The target is an ASCH domain-containing protein from Hyphomicrobiales.

Target sequence: MAHVRAQIRAWLAMNLTGSAEAGKNVYEQRTLPLSKQDVPALIFSVQGERVTTIDLSSRQQRIVTVRVTAVVKGDNATGSDTLDALGAFVEEKIAATPKLGGFVKYYEYLGSNFAFNSDGERTLCMLSMDFALAVFTRREDPETAI

Starting minibinder: SRRAFFQRILAVSLFLFYASQGQEPDPSDDEIIASSLRDLELLARTPAERRRLRRVQRAFRRFLRRRARRQAQ

Every structure and outcome described here was computed, and none rests on a binding measurement.

## Candidate 1: D26E, E31N, S36D, D39I

With D26E, E31N, S36D and D39I together, the binder came out far behind in the prediction and could not be placed reliably. On its second helix, S36 and D39 had hydrogen-bonded to the backbone of target I54 and L56, respectively, while D26 and E31 had only grazed the target. Isoleucine cannot make a side-chain hydrogen bond, and D36 would put acid near target D55, but neither effect was isolated. The start remained the working design.

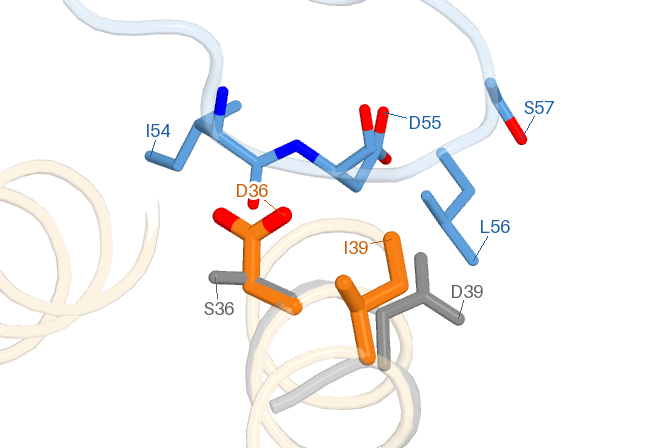
Binder changes D39I and S36D laid onto the earlier pose by target I54, D55, L56 and S57, with old side chains gray, new ones orange and target residues blue. Only one of the repeated predictions is pictured each time, with dashes for its possible hydrogen bonds; the text goes by what most predictions agree on, which may be fewer bonds.

## Candidate 2: L14R, Y18H

L14R and Y18H, on the first helix, gave a better predicted binder. L14 had hardly reached target Y106, whereas R14 packed against it and formed a salt bridge with target E108. H18 preserved the tyrosine's contact with Y106 and added packing and a hydrogen bond to E108. Binder A11 also gained a backbone hydrogen bond to target Q61. The pair probably suited a strand that presents an aromatic ring near an acid, and both were kept.

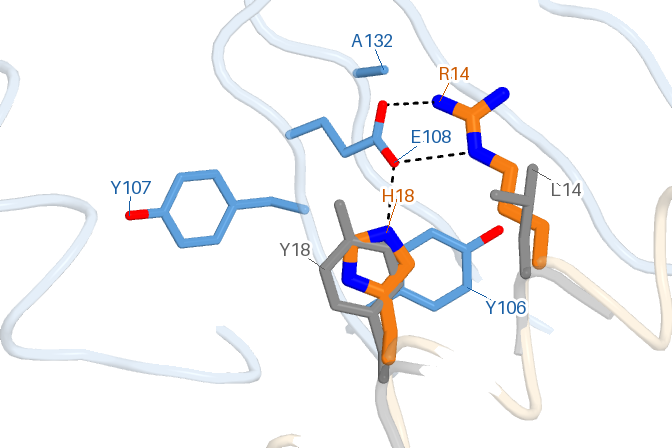
Binder changes Y18H and L14R with target Y106, Y107, E108 and A132.

## Candidate 3: F15R

F15R made predicted binding far weaker, leaving no dependable model of the complex. On the first helix, F15 had rested against target K105, Y106 and F136. Arginine presumably fitted badly because it brought positive charge into an aromatic patch beside a lysine. Phenylalanine stayed.

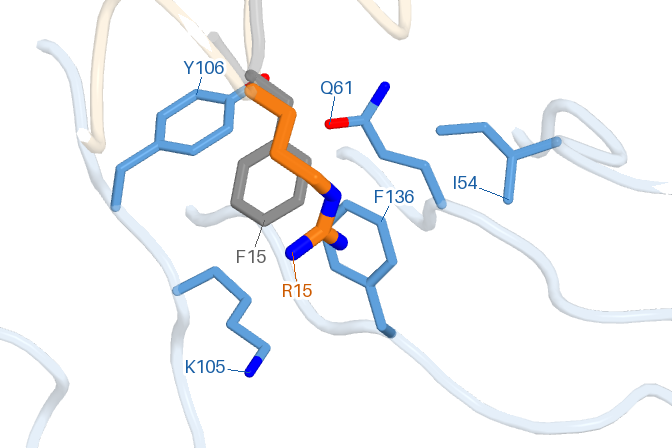
Binder change F15R laid onto the earlier pose among target I54, Q61, K105, Y106 and F136.

## Candidate 4: S35Y

S35Y was predicted to bind worse and was dropped. From the second helix, the serine had hydrogen-bonded to target D55 and R59. Tyrosine merely leaned on D55, and the bond from binder A11 to target Q61 disappeared. A small hydroxyl side chain seems better suited to bridging these opposite charges.

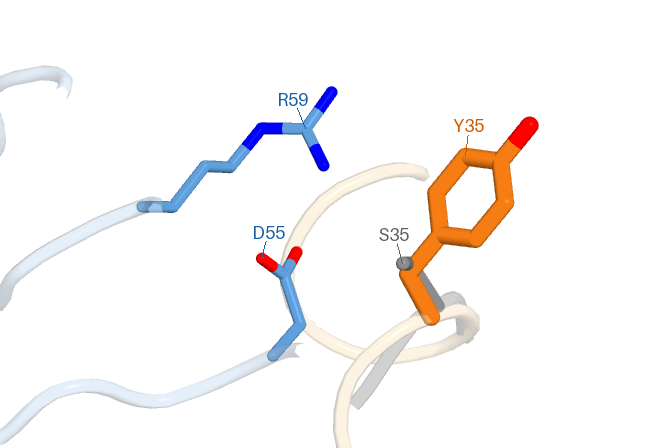
Binder change S35Y with target D55 and R59.

## Candidate 5: Q7M, R8Q, A11G, S35E

Combining Q7M, R8Q, A11G and S35E gave a much poorer predicted binder, of uncertain placement, and none was kept. Q7 had only brushed target T52, but R8 had bonded to the target's T53 backbone and packed on I54, and A11 had engaged T52 and Q61. Glycine could have loosened the first helix, while E35 traded the bridging serine for an acid near target D55. Their effects cannot be separated.

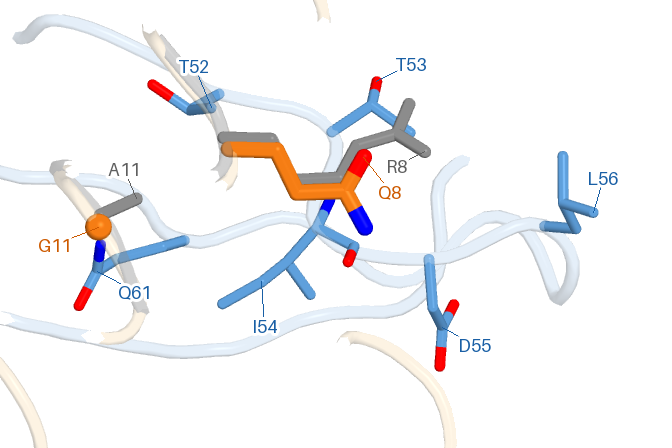
Binder changes R8Q and A11G laid onto the earlier pose near target T52, T53, I54 and Q61.

## Candidate 6: H18K, S36M

H18K with S36M came out behind in the prediction. K18 still lay on target Y106 and bonded to the Y107 backbone, but lost the histidine's contacts with E108. M36 packed on target I54 in place of the serine's hydrogen bond. Elsewhere, binder A11 lost its hold on target T52 and Q61, which new contacts with target K99 and K105 apparently did not offset. The working design was unchanged.

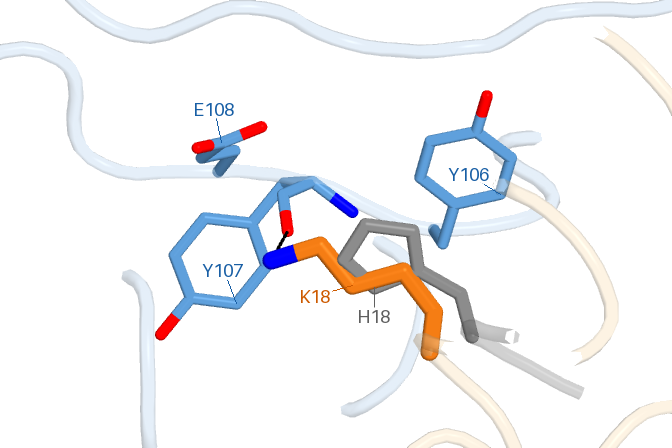
Binder change H18K with target Y106, Y107 and E108.

## Candidate 7: D29P, E31M

Predicted binding fell steeply with D29P and E31M, and no convincing arrangement emerged. These second-helix acids had formed salt bridges, D29 with target K105 and E31 with target R59. Removing both charges is a plausible cause, though proline may also have disturbed the start of the helix. Both acids were retained.

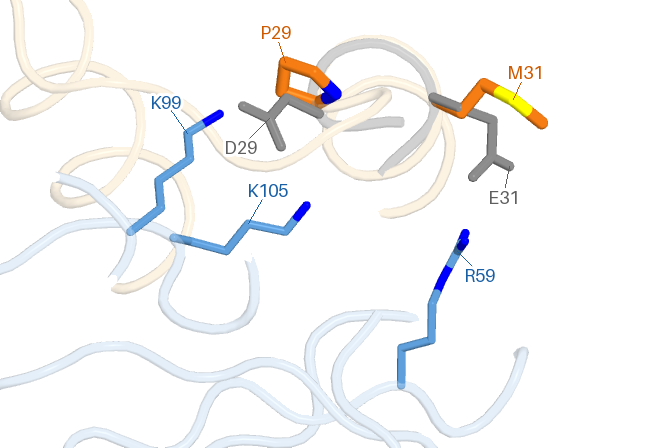
Binder changes E31M and D29P laid onto the earlier pose near target R59, K99 and K105.

## Candidate 8: R14L, D26Y

R14L and D26Y left the binder far behind in the prediction, without a trustworthy pose, and were discarded. R14 had packed on target Y106 and paired with E108, while D26, in the loop between the first two helices, had paired with target K99. The start had tolerated leucine at 14, so losing the loop acid may have mattered, alone or in combination.

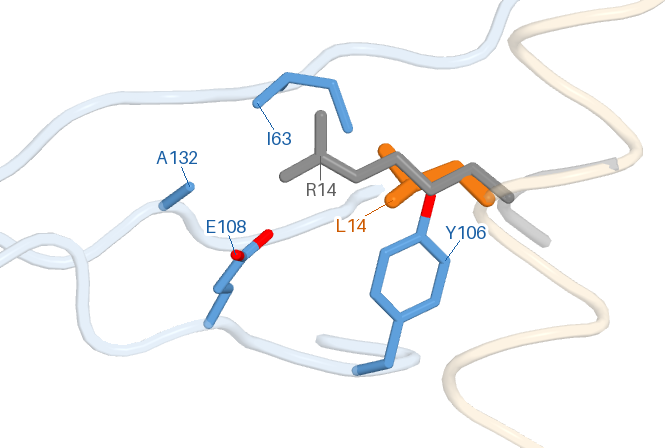
Binder change R14L with target I63, Y106, E108 and A132.

## Candidate 9: E24N, E49Q

E24N and E49Q were together predicted to bind better, and this candidate became the working design. Neither position 24 in the loop nor 49 on the third helix held a lasting contact with the target, before or after. Each lost a negative charge, but the contacts do not explain the gain.

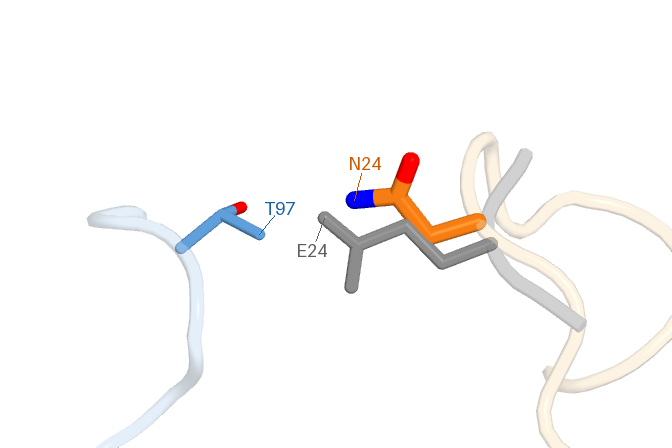
Binder change E24N with target T97.

## Candidate 10: Q7E

Q7E left predicted binding about the same and was not adopted here. Glutamine and glutamate both just skimmed target T52 from the first helix, suggesting that this peripheral position was fairly indifferent to the added charge.

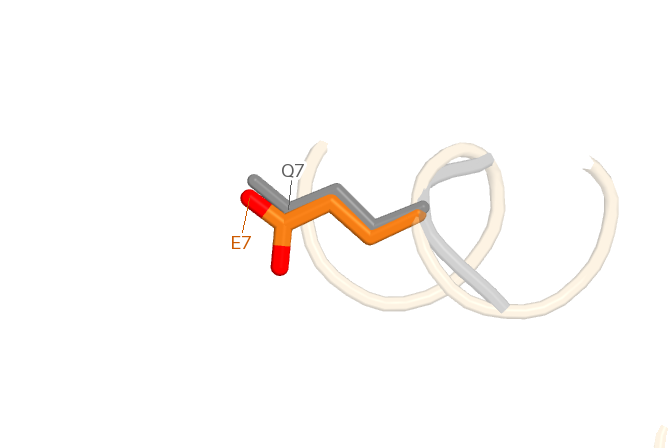
Binder change Q7E, with no target residue near enough to draw.

## Candidate 11: R8Y, F15G, H18Y, L42F

The candidate carrying R8Y, F15G, H18Y and L42F was predicted to bind far worse, could not be positioned with confidence, and was set aside. It altered the residues holding target T53 and I54 (R8), Y106 and F136 (F15), and Y106 and E108 (H18); L42 had no stable contact. Stripping away the side chain at 15 is a likely contributor, though it was not tested alone.

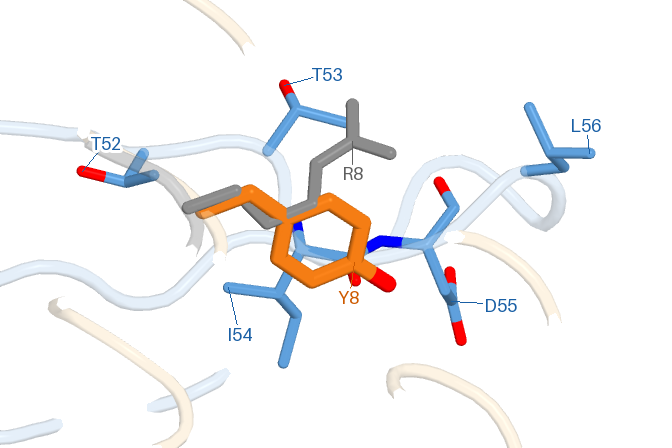
Binder change R8Y laid onto the earlier pose along target T52 to L56.

## Candidate 12: R8K

R8K came out roughly level in the prediction, so arginine stayed. Lysine preserved the hydrogen bond to the target's T53 backbone but gave up packing on I54. A long donor that reaches the backbone therefore seems to matter more than that packing.

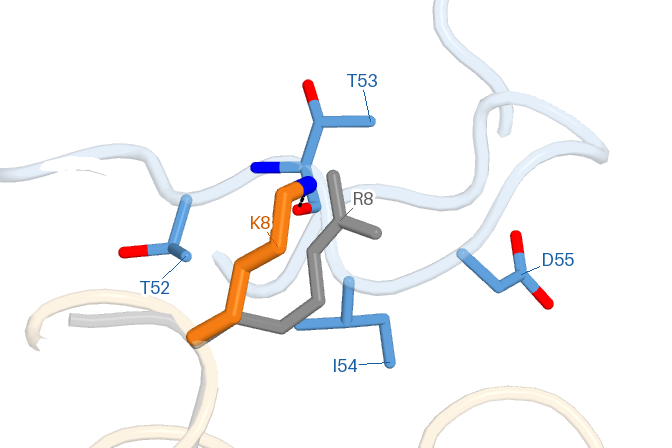
Binder change R8K with target T52, T53, I54 and D55.

## Candidate 13: Q7E, F15L, G22D, S36A

Predicted binding was stronger with Q7E, F15L, G22D and S36A, and all were carried forward. In the loop, where glycine had made no steady contact, D22 formed a salt bridge with target K99. L15 covered target Y106 and F136 as phenylalanine had, and also met K105. A36 gave up the bond to the target's I54 backbone, and E7 stayed peripheral. Around them, binder I32 gained packing on target I146, while binder A11 traded its T52 contact and Q61 hydrogen bond for packing on Q61.

The new salt bridge is an appealing explanation, but the gain belongs to the set. Evidently the model required neither a ring at 15 nor a hydroxyl at 36.

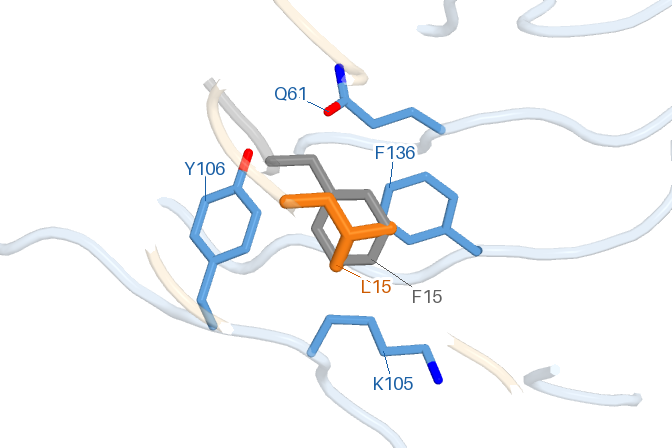
Binder change F15L with target Q61, K105, Y106 and F136.

## Candidate 14: D30A

D30A came out ahead in the prediction and joined the working design. Neither residue at this second-helix position engaged the target steadily, but binder D26 gained a salt bridge to target K99. The effect was probably indirect: alanine favors a helix, and removing an acid from a crowded acidic stretch may have helped the loop settle.

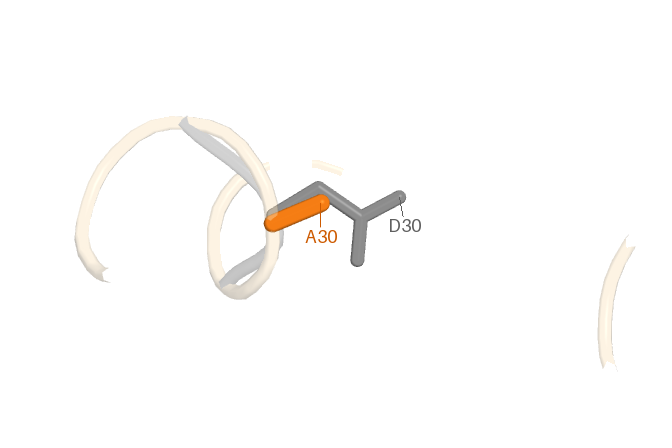
Binder change D30A, with no target residue near enough to draw.

## Candidate 15: R8K, N24Q, S35D, D39E

R8K, N24Q, S35D and D39E made a poorer predicted binder and were not kept. D35 paired with target R59 but set a negative charge beside target D55, to which serine had hydrogen-bonded. E39 kept the packing on target D55 and L56 and bonded to the backbone of both. K8 retained only its bond to target T53, and Q24, like asparagine, scarcely touched target K99. Since R8K alone had made little difference earlier, repulsion at 35 is a reasonable but unproven suspect.

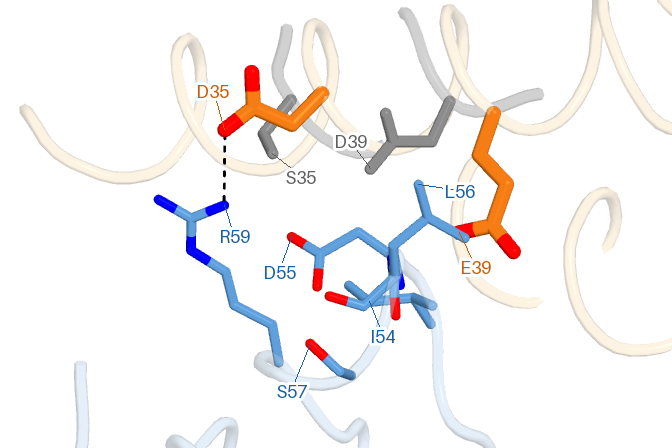
Binder changes D39E and S35D with target I54, D55, L56, S57 and R59.

## Candidate 16: A36L, D39W

With A36L and D39W, predicted binding was much weaker and no reliable pose was found. A36 had sat lightly against target I54 and D55, and D39 had packed on D55 and L56 and bonded to the L56 backbone. The larger side chains may have crowded this target loop while displacing that bond. Neither was adopted.

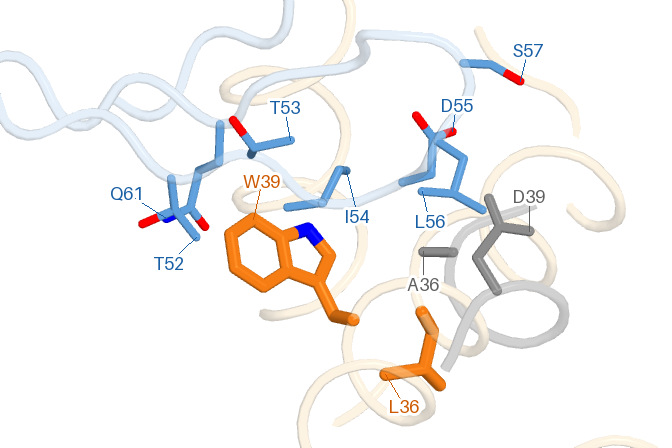
Binder changes D39W and A36L laid onto the earlier pose near target I54, D55, L56 and S57.

## Candidate 17: A4I

A4I made no appreciable difference to predicted binding, and alanine stayed. Near the start of the first helix, neither side chain made regular contact with the target, so the extra hydrophobic surface apparently had nothing to cover.

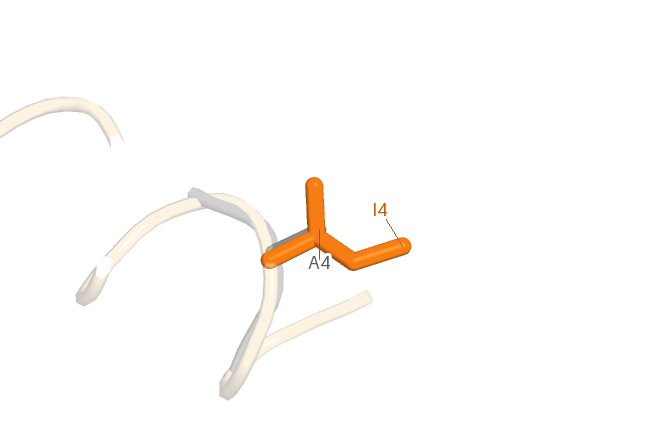
Binder change A4I, with no target residue near enough to draw.

## Candidate 18: P25D, S28D

P25D and S28D came out far behind in the prediction and were dropped. D25 lost the proline's glancing contact with target K99. At the start of the second helix, S28 had hydrogen-bonded to target K105, whereas D28 only brushed K105 and I146. Neither acid found a salt bridge despite the nearby lysines. Lost proline rigidity or repulsion among the binder's own acids may have added to the cost.

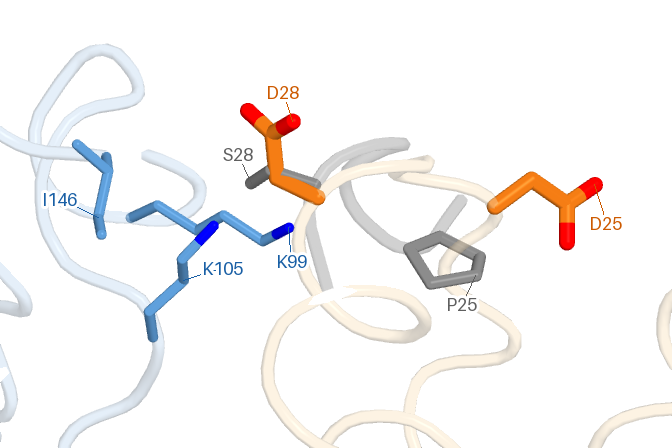
Binder changes S28D and P25D with target K99, K105 and I146.

## Candidate 19: I32Q, D39Y

I32Q with D39Y was a far poorer predicted binder, and the working design stood. From the second helix, I32 had packed on target R59, F136 and I146. Glutamine kept R59 and hydrogen-bonded to K105 and the I146 backbone, but lost the packing on F136 and I146. Y39 lay across target I54, D55 and L56 without the aspartate's backbone bond, and binder R8 shifted its packing from target T53 and I54 to T52. The new contacts seem to have been poor substitutes for the old.

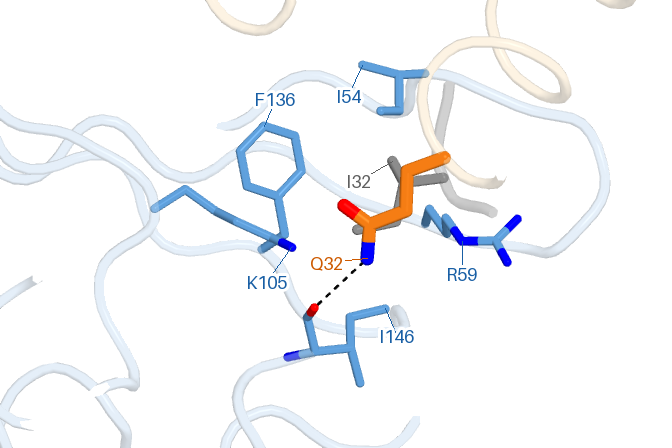
Binder change I32Q with target I54, R59, K105, F136 and I146.

## What this target wants from a binder

The best design was candidate 14, which carried Q7E, L14R, F15L, Y18H, G22D, E24N, D30A, S36A and E49Q. It was predicted to bind far better than the start, with a confidently modelled interface.

Final sequence: SRRAFFERILAVSRLLFHASQDQNPDPSDAEIIASALRDLELLARTPAQRRRLRRVQRAFRRFLRRRARRQAQ

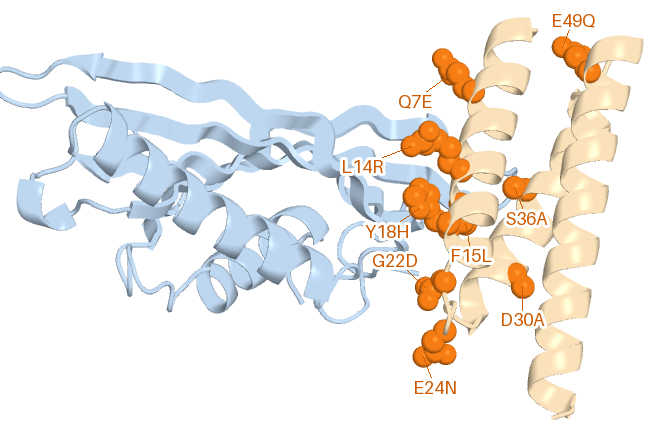
The final complex, with the target pale blue, the binder pale orange and side chains that differ from the start as orange spheres.

The predictions favor hydrophobic side chains over target F136: leucine or phenylalanine at binder position 15 and isoleucine at 32. Along the first helix, they favor arginine or lysine at 8 for the target's T53 backbone, alanine at 11 against Q61, and R14 with H18 facing E108 and Y106.

They also favor acids placed to meet the target's basic residues: D22 and D26 for K99, D26 and D29 for K105, and E31 for R59. Serines supply short polar contacts, S28 to target K105 and S35 to target D55 and R59. Position 36 did best small, as serine or alanine. D39 bonded to the target's L56 backbone despite the nearby charge of D55, and every candidate replacing it fell behind, though always with other changes.

The clearest things to avoid, each tested alone, are arginine at 15 and tyrosine at 35. Combined changes also argue against an acid at 35, bulk at 36 and 39, a polar residue at 32, removing the paired acids, and adding further acids at 25 and 28.